User: The target is a MoaD/ThiS family protein from a Desulfurococcaceae archaeon.

Target sequence: MVKVRVTYIGSLADVLGLHTEVIEISSDNAVITVGELIKFLCLTRPSFKTFMGSVPLLHVFIDDKEASASDTLKEGDKVTLMPPLYEGG

Starting minibinder: VTEDEEISEDDFADLLIAFLRILLAYGLMDAREFRRFYRKLRRARRNGNLDEFIAEVRAYLESARDRMSPRTYRNMKRYFEDIVDRYERARRA

Co-folded model of the target and the binder:
């Protein structure tokens, strides 16, 4: 079980109605990944799932460095989710 | 809509760096410019005041305005000013 602080930027914060929250996530694996966090948010926050269907990608940061779906999360990590500047890149 | 905006100075710095990395990824800032702003931010953190750094980034975004579509500019500006607003509110508390 891992607790991470998730911060939402721009339109994502508007869609969710909040700026930051602590997410507690667990996995049968010893390791929790960014991809698992995104999957958890899609399963538990319907507006997040809808938002993810409307954009081609989502920028994820652990602290100040962009992360990929395979990157691992540790207890107390600070994750920032930032939507793309526009729908196509 | 926030419960508690307990954002430390380090948290704001991280948000600003993440924003700059987005500009780099979208070609709105090159690697040399990114490193220059990164160093300026480090100095601002040591001095305990992000105001001048924020002003410099804002000026840079305005100088880059004509190199982006109106939609991209609107979103970019919104994300930046959202971070700045959070910083200014936390500092006033």

Advisor: Every structure and outcome here is a computed prediction, with no laboratory measurement behind it.

User: The binder's Tyr26 hydrogen-bonds to target His59 and the Leu85 backbone, and its Arg71 forms a salt bridge with target Glu87. How does binding shift, if at all, with Y26V and R71H?

Advisor: Predicted binding shifts sharply downward, so the starting design remains the parent sequence. The mutant cannot be placed reliably on the target. Valine cannot make tyrosine's hydrogen bonds and histidine is mostly uncharged, so either substitution could be responsible.

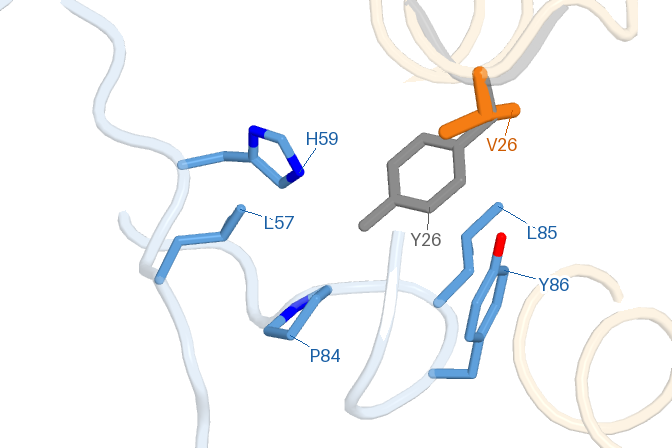
Y26V is overlaid on the earlier pose, with the old side chain gray, the new one orange, and target residues including His59 and Leu85 blue. Only one of the repeated predictions is pictured each time, with dashes for its possible hydrogen bonds; the text follows the consensus of the predictions, so the two can differ.

User: Binder Thr2 grazes target His19, while binder Arg21 rests on target Phe61 and hydrogen-bonds to the Asp64 backbone. How do T2S and R21W affect the favourability of binding?

Advisor: It is predicted to fall steeply, and both are dropped. No dependable bound arrangement emerges. Since T2S is mild, the likelier cause is a rigid indole replacing arginine's flexible hydrogen-bonding arm.

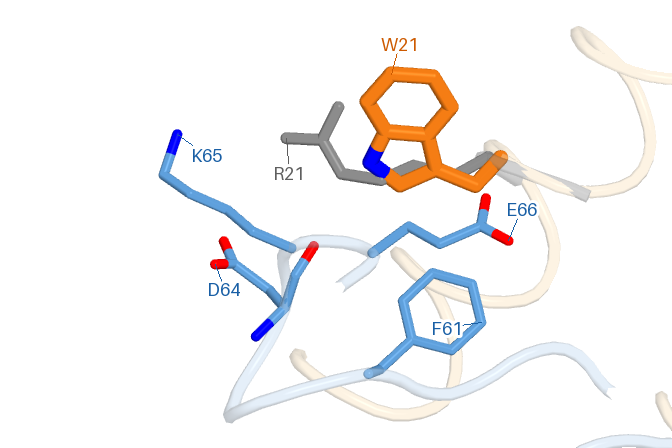
R21W is overlaid on the earlier pose beside target Phe61 and Asp64.

User: Neither Glu5 in the binder's opening loop nor Ala25 in its first helix touches the target consistently. Is E5A with A25K a downgrade?

Advisor: No, a predicted upgrade, and this becomes the parent sequence. Binder Ala5 meets target Thr20, while binder Lys25 lies against target His59 and forms a salt bridge with Glu66. That charge pair plausibly helps, though neither substitution is tested alone.

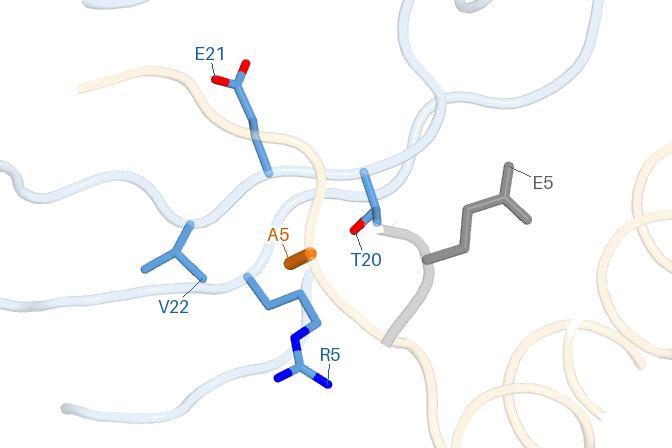
E5A appears near target Arg5 and Thr20, with the old binder overlaid on the new pose.

User: Binder Asp14 pairs with target Lys78 but sits beside the acidic Asp63 and Asp64. Binder Ile22 nestles among target His59, Phe61, Met82 and Leu85. Does binding shift with D14L and I22V?

Advisor: It hardly shifts in the prediction, so the parent sequence stays. Binder Val22 keeps the same neighbours, and binder Leu14 removes both the repulsion and the salt bridge, effects that may cancel.

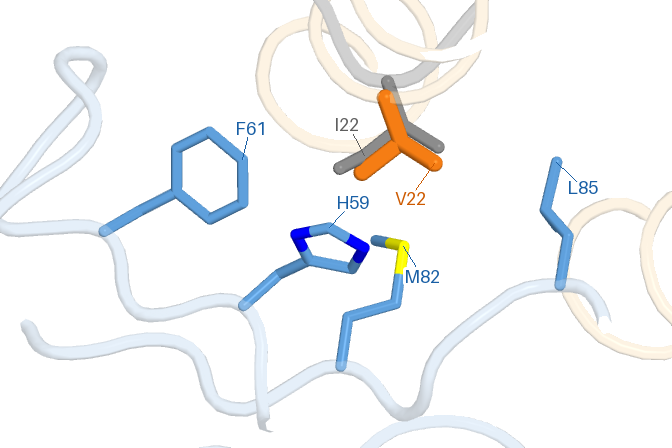
I22V is shown among target His59, Phe61, Met82 and Leu85.

User: Binder Asp4 brushes target His19, and binder Leu15 covers target Thr7 and Thr80. What do D4R and L15K do to the favourability of binding?

Advisor: Computed favourability drops greatly, and neither is kept. There is no trustworthy complex to inspect, but lysine may be costly to bury against the target's strands, where leucine offers a nonpolar surface.

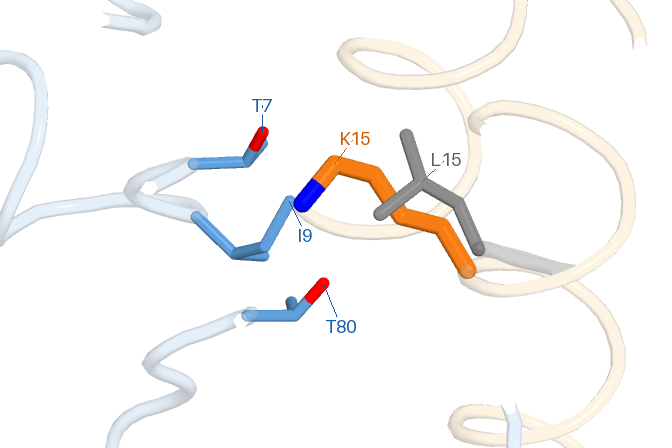
L15K is overlaid on the earlier pose near target Thr7, Ile9 and Thr80.

User: Binder Thr2 now skims target Leu18, and binder Arg21 contacts target Phe61, Lys65 and the Asp64 backbone. Should T2Y with R21E count as a downgrade?

Advisor: Yes, a large predicted downgrade, so the parent sequence stands. The mutant finds no convincing placement. Glutamate cannot donate arginine's hydrogen bond and would approach an acidic target loop, which may explain the loss.

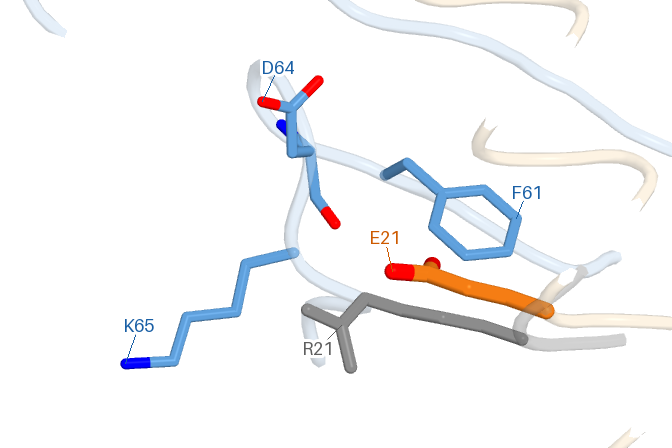
R21E is shown with target Phe61, Asp64 and Lys65.

User: Binder Thr2 only skims target Leu18, as binder Thr72 does target Leu85 and Tyr86. How does binding shift with T2W and T72W?

Advisor: Modelled binding shifts far downward, and both are discarded. Binder Trp2 hardly engages, while binder Trp72 leans on target Tyr86. Binder Tyr26 loses its hydrogen bond to the target's Leu85 backbone, suggesting that the added bulk disturbs the fit.

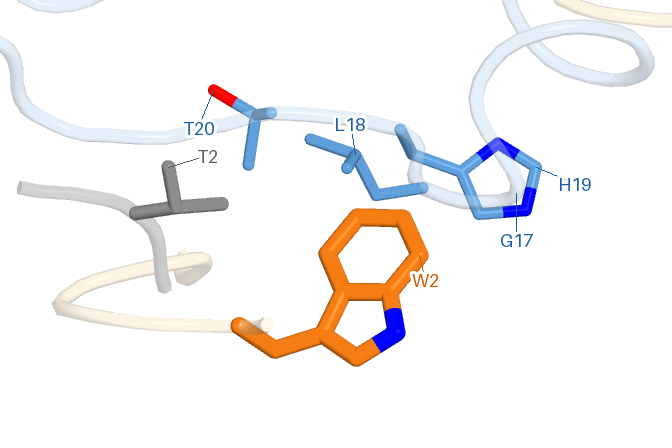
T2W appears near target Leu18 and Thr20, with the old binder overlaid on the new pose.

User: Binder Tyr26 hydrogen-bonds to target His59 and Leu85, and binder Arg71 reaches target Glu87 and Gly89. How is favourability affected by Y26F and R71Y?

Advisor: It is predicted to go down, leaving the parent sequence unchanged. Binder Phe26 preserves the ring contacts without the hydrogen bonds, and binder Tyr71 touches target Tyr86 and Glu87 without a salt bridge. The missing hydroxyl at position 26 is one plausible cause.

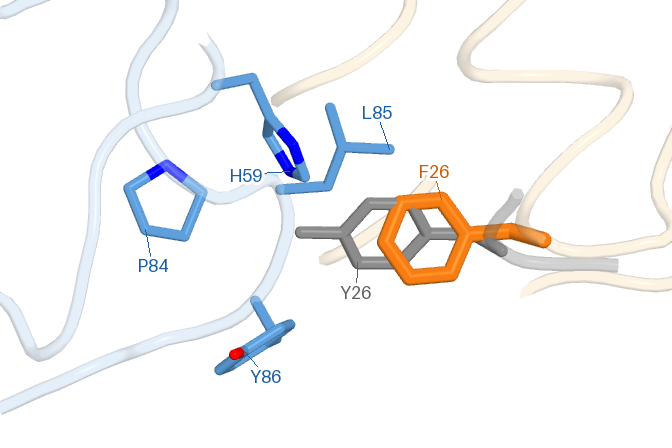
Y26F is shown beside target His59, Leu85 and Tyr86.

User: Binder Ile17 touches target Asp64, and binder Ile22 sits against the target's patch around Phe61 and Leu85. Is I17R with I22F a step down?

Advisor: Yes, a predicted step down, and it is not carried forward. Binder Arg17 gains a salt bridge to target Asp64, and binder Phe22 keeps the same partners. However, binder Arg21 and Asn75 lose packing against target Phe61 and Leu85 respectively, perhaps because the larger ring crowds the interface.

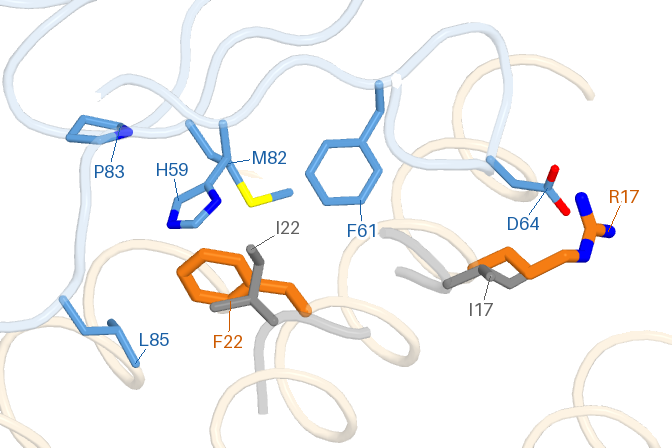
I22F and I17R are shown with target His59, Phe61, Asp64 and Leu85.

User: Binder Asp14 faces target Asp63, Asp64 and Lys78, while binder Arg71 pairs with target Glu87. Which way, if any, does binding shift with D14R and R71E?

Advisor: Predicted binding shifts strongly upward, making this the parent sequence. Binder Arg14 lies against both target aspartates and hydrogen-bonds to target Thr80. Relieving the acidic repulsion probably outweighs approaching the positive target Lys78. Binder Glu71 hydrogen-bonds to the target's Glu87 backbone and may also contribute.

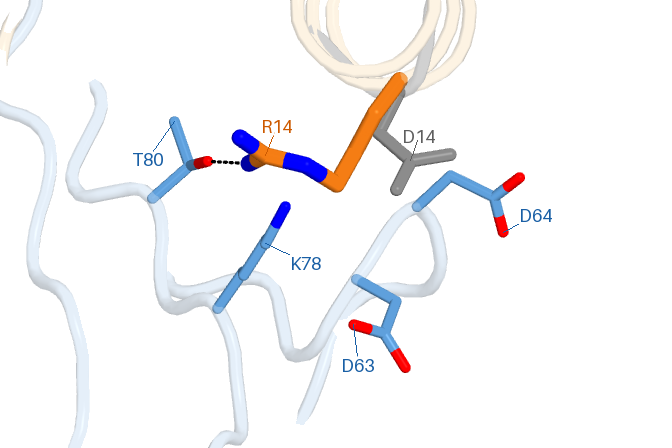
D14R is shown among target Asp63, Asp64, Lys78 and Thr80.

User: Binder Glu3 has no lasting contact, and binder Ile22 touches target His59, Phe61, Met82 and Leu85. How do E3D and I22L affect favourability?

Advisor: It goes up in the prediction, and both enter the parent sequence. Binder Asp3 remains unengaged, and binder Leu22 keeps those partners except Met82. Leucine's shape may fit better, but the contacts do not explain the gain.

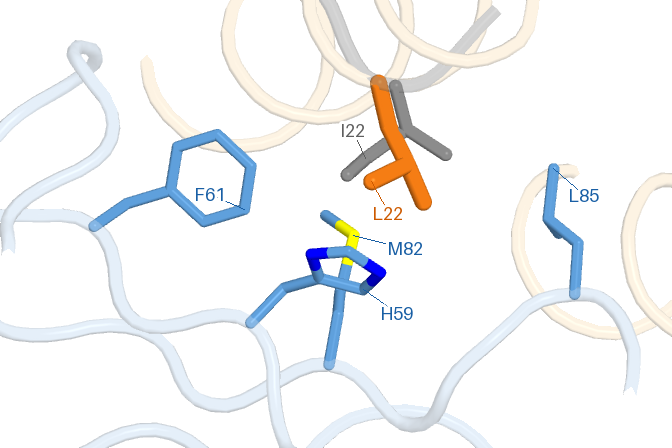
I22L is shown against target His59, Phe61, Met82 and Leu85.

User: Binder Tyr26 bonds to target His59 and Leu85. In the binder's fourth helix, Tyr79 covers target Ile9, Gly10, Pro83 and Leu85 and hydrogen-bonds to the Pro84 backbone. Is Y26F with Y79F a downgrade?

Advisor: Yes, it is computed to be one, so both tyrosines stay. The phenylalanines still lie against the target, but the hydrogen bonds vanish with the hydroxyls. Their loss at either position could account for the decline.

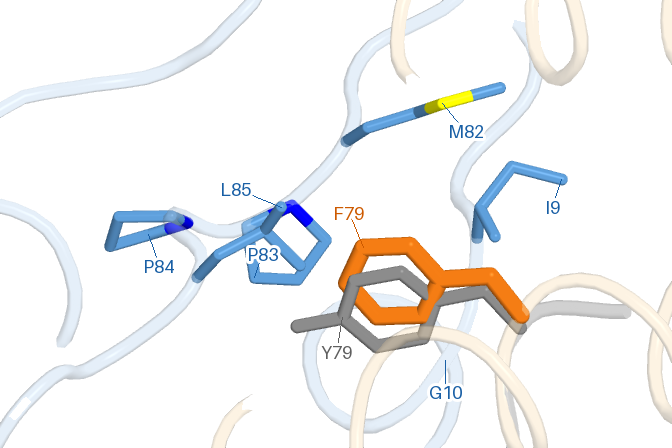
Y79F is shown near target Ile9, Pro83, Pro84 and Leu85.

User: Binder Leu22 contacts target His59, Phe61 and Leu85, and binder Asn75 hydrogen-bonds to that leucine's backbone. Does binding shift with L22Y and N75D?

Advisor: It is expected to shift far downward, and neither is retained. Binder Tyr22 bonds to the backbone of target Pro83 and Leu85, while binder Asp75 switches to that of target Tyr86. Crowding by the ring or partial burial of the new charge may outweigh these hydrogen bonds.

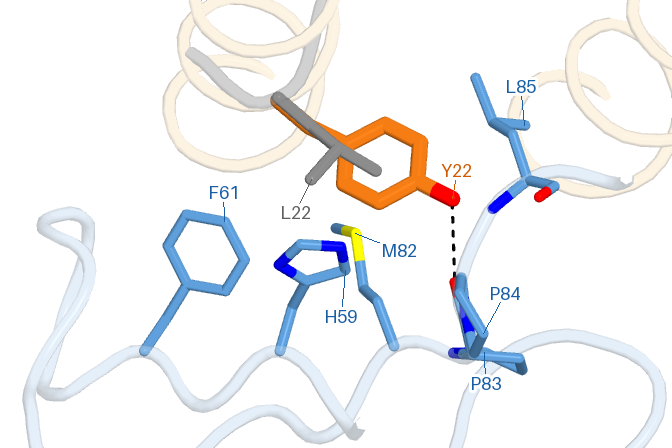
L22Y is shown with target His59, Phe61, Pro83 and Leu85.

User: Binder Arg14 meets target Asp63, Asp64, Lys78 and Thr80, while binder Phe19 just grazes target Met82. What happens to favourability with R14D and F19I?

Advisor: Modelled favourability goes down, so the parent sequence holds. Binder Ile19 settles against target Met82, but binder Asp14 loses the bond to target Thr80 and again puts acid beside acid, the likelier problem.

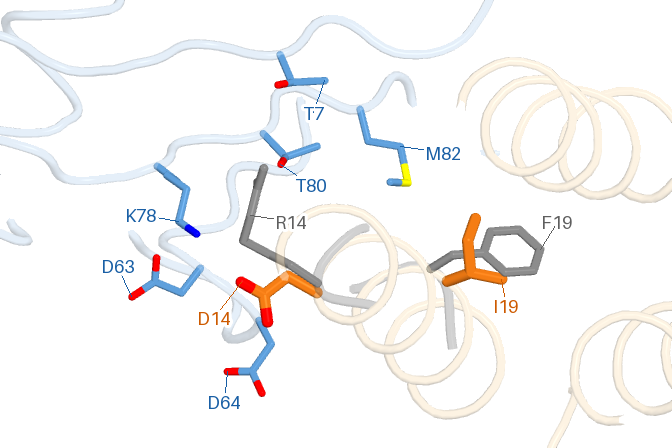
R14D and F19I are shown with target Asp63, Asp64, Thr80 and Met82.

User: Binder Tyr26 engages target His59, Leu85 and Tyr86, and binder Arg89 brushes target His19. Would Y26H with R89N be a downgrade?

Advisor: No, essentially a lateral move in the prediction, and it is not adopted. Binder His26 leaves target His59 but hydrogen-bonds to the target's Gly89 backbone, which may compensate. Binder Asn89 makes no consistent contact.

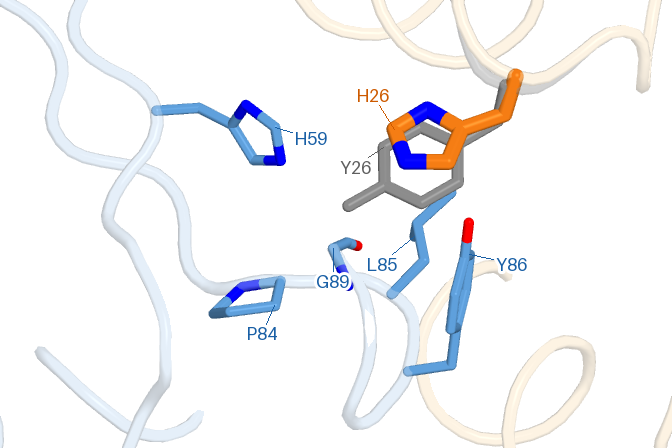
Y26H is shown beside target His59, Leu85, Tyr86 and Gly89.

User: Binder Tyr79 bonds to the target backbone at Pro84, and binder Arg86 does so at Tyr8 and His19. How does binding shift with Y79F and R86Y?

Advisor: Predicted binding stays about level, and the parent sequence is kept. Those hydrogen bonds disappear, while binder Phe79 adds contact with target Met82 and binder Tyr86 touches target Thr20. The hydroxyl at binder position 79 therefore seems dispensable, pointing toward Y26F as the trouble in the double-phenylalanine mutant.

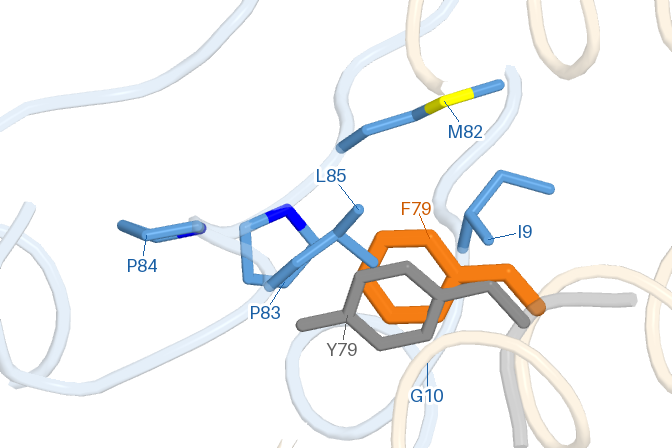
Y79F is shown among target Ile9, Gly10, Met82 and Pro84.

User: Binder Arg14 lies by target Asp63, Asp64 and Thr80, and binder Glu71 now rests on target Tyr86. How is favourability affected by R14D and E71A?

Advisor: It is predicted to go down, and both are set aside. Binder Ala71 scarcely reaches target Leu85. Binder Asp14 regains a salt bridge with target Lys78, but repulsion from the target's aspartates probably costs more.

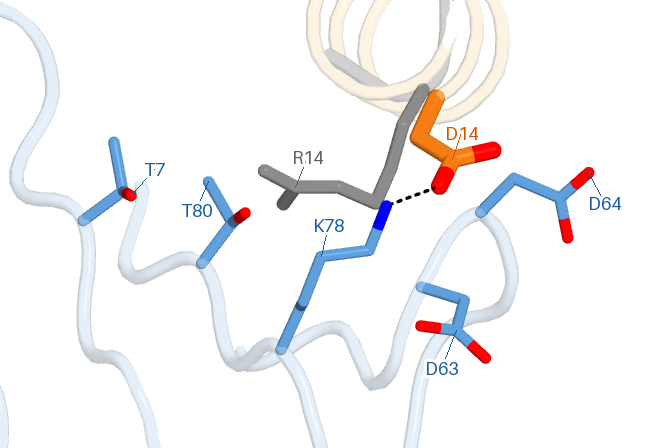
R14D is shown near target Asp63, Asp64, Lys78 and Thr80.

User: Which design comes out best overall?

Advisor: The one carrying E3D, E5A, D14R, I22L, A25K and R71E, which has a confidently modelled interface and is predicted to bind far better than the start.

Its sequence: VTDDAEISEDDFARLLIAFLRLLLKYGLMDAREFRRFYRKLRRARRNGNLDEFIAEVRAYLESARDRMSPETYRNMKRYFEDIVDRYERARRA

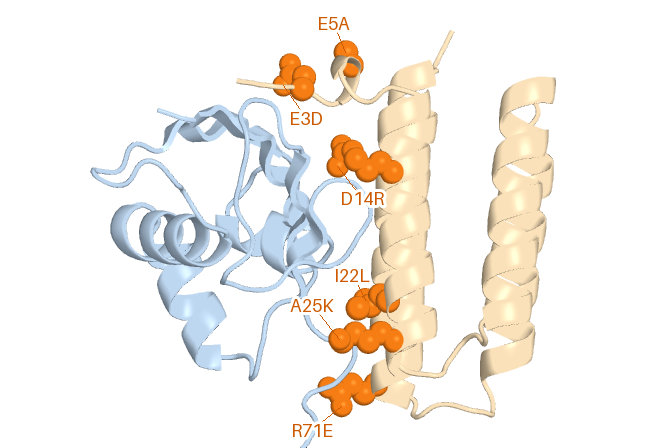
The whole complex shows the target pale blue and the binder pale orange, with side chains changed from the start as orange spheres.

User: What does this target want from a binder?

Advisor: The predictions favor an interface carried by the binder's first and fourth helices, although paired substitutions leave individual credit uncertain. On the first helix, they favor positive side chains, Arg14, Arg21 and Lys25, facing the target's largely acidic loop from Asp63 to Glu66. Binder positions 15 and 22 suit medium-sized aliphatic residues such as leucine, and position 26 suits a ring that can hydrogen-bond, either tyrosine or apparently histidine.

On the fourth helix, the favored design holds the target's Leu85 region with binder Asn75 and an aromatic ring at 79, and has glutamate at 71. The predictions argue against acids at binder positions 14, 21 and possibly 75, lysine at 15, aromatic bulk at 21, 22 and perhaps 72, and purely nonpolar side chains at 26.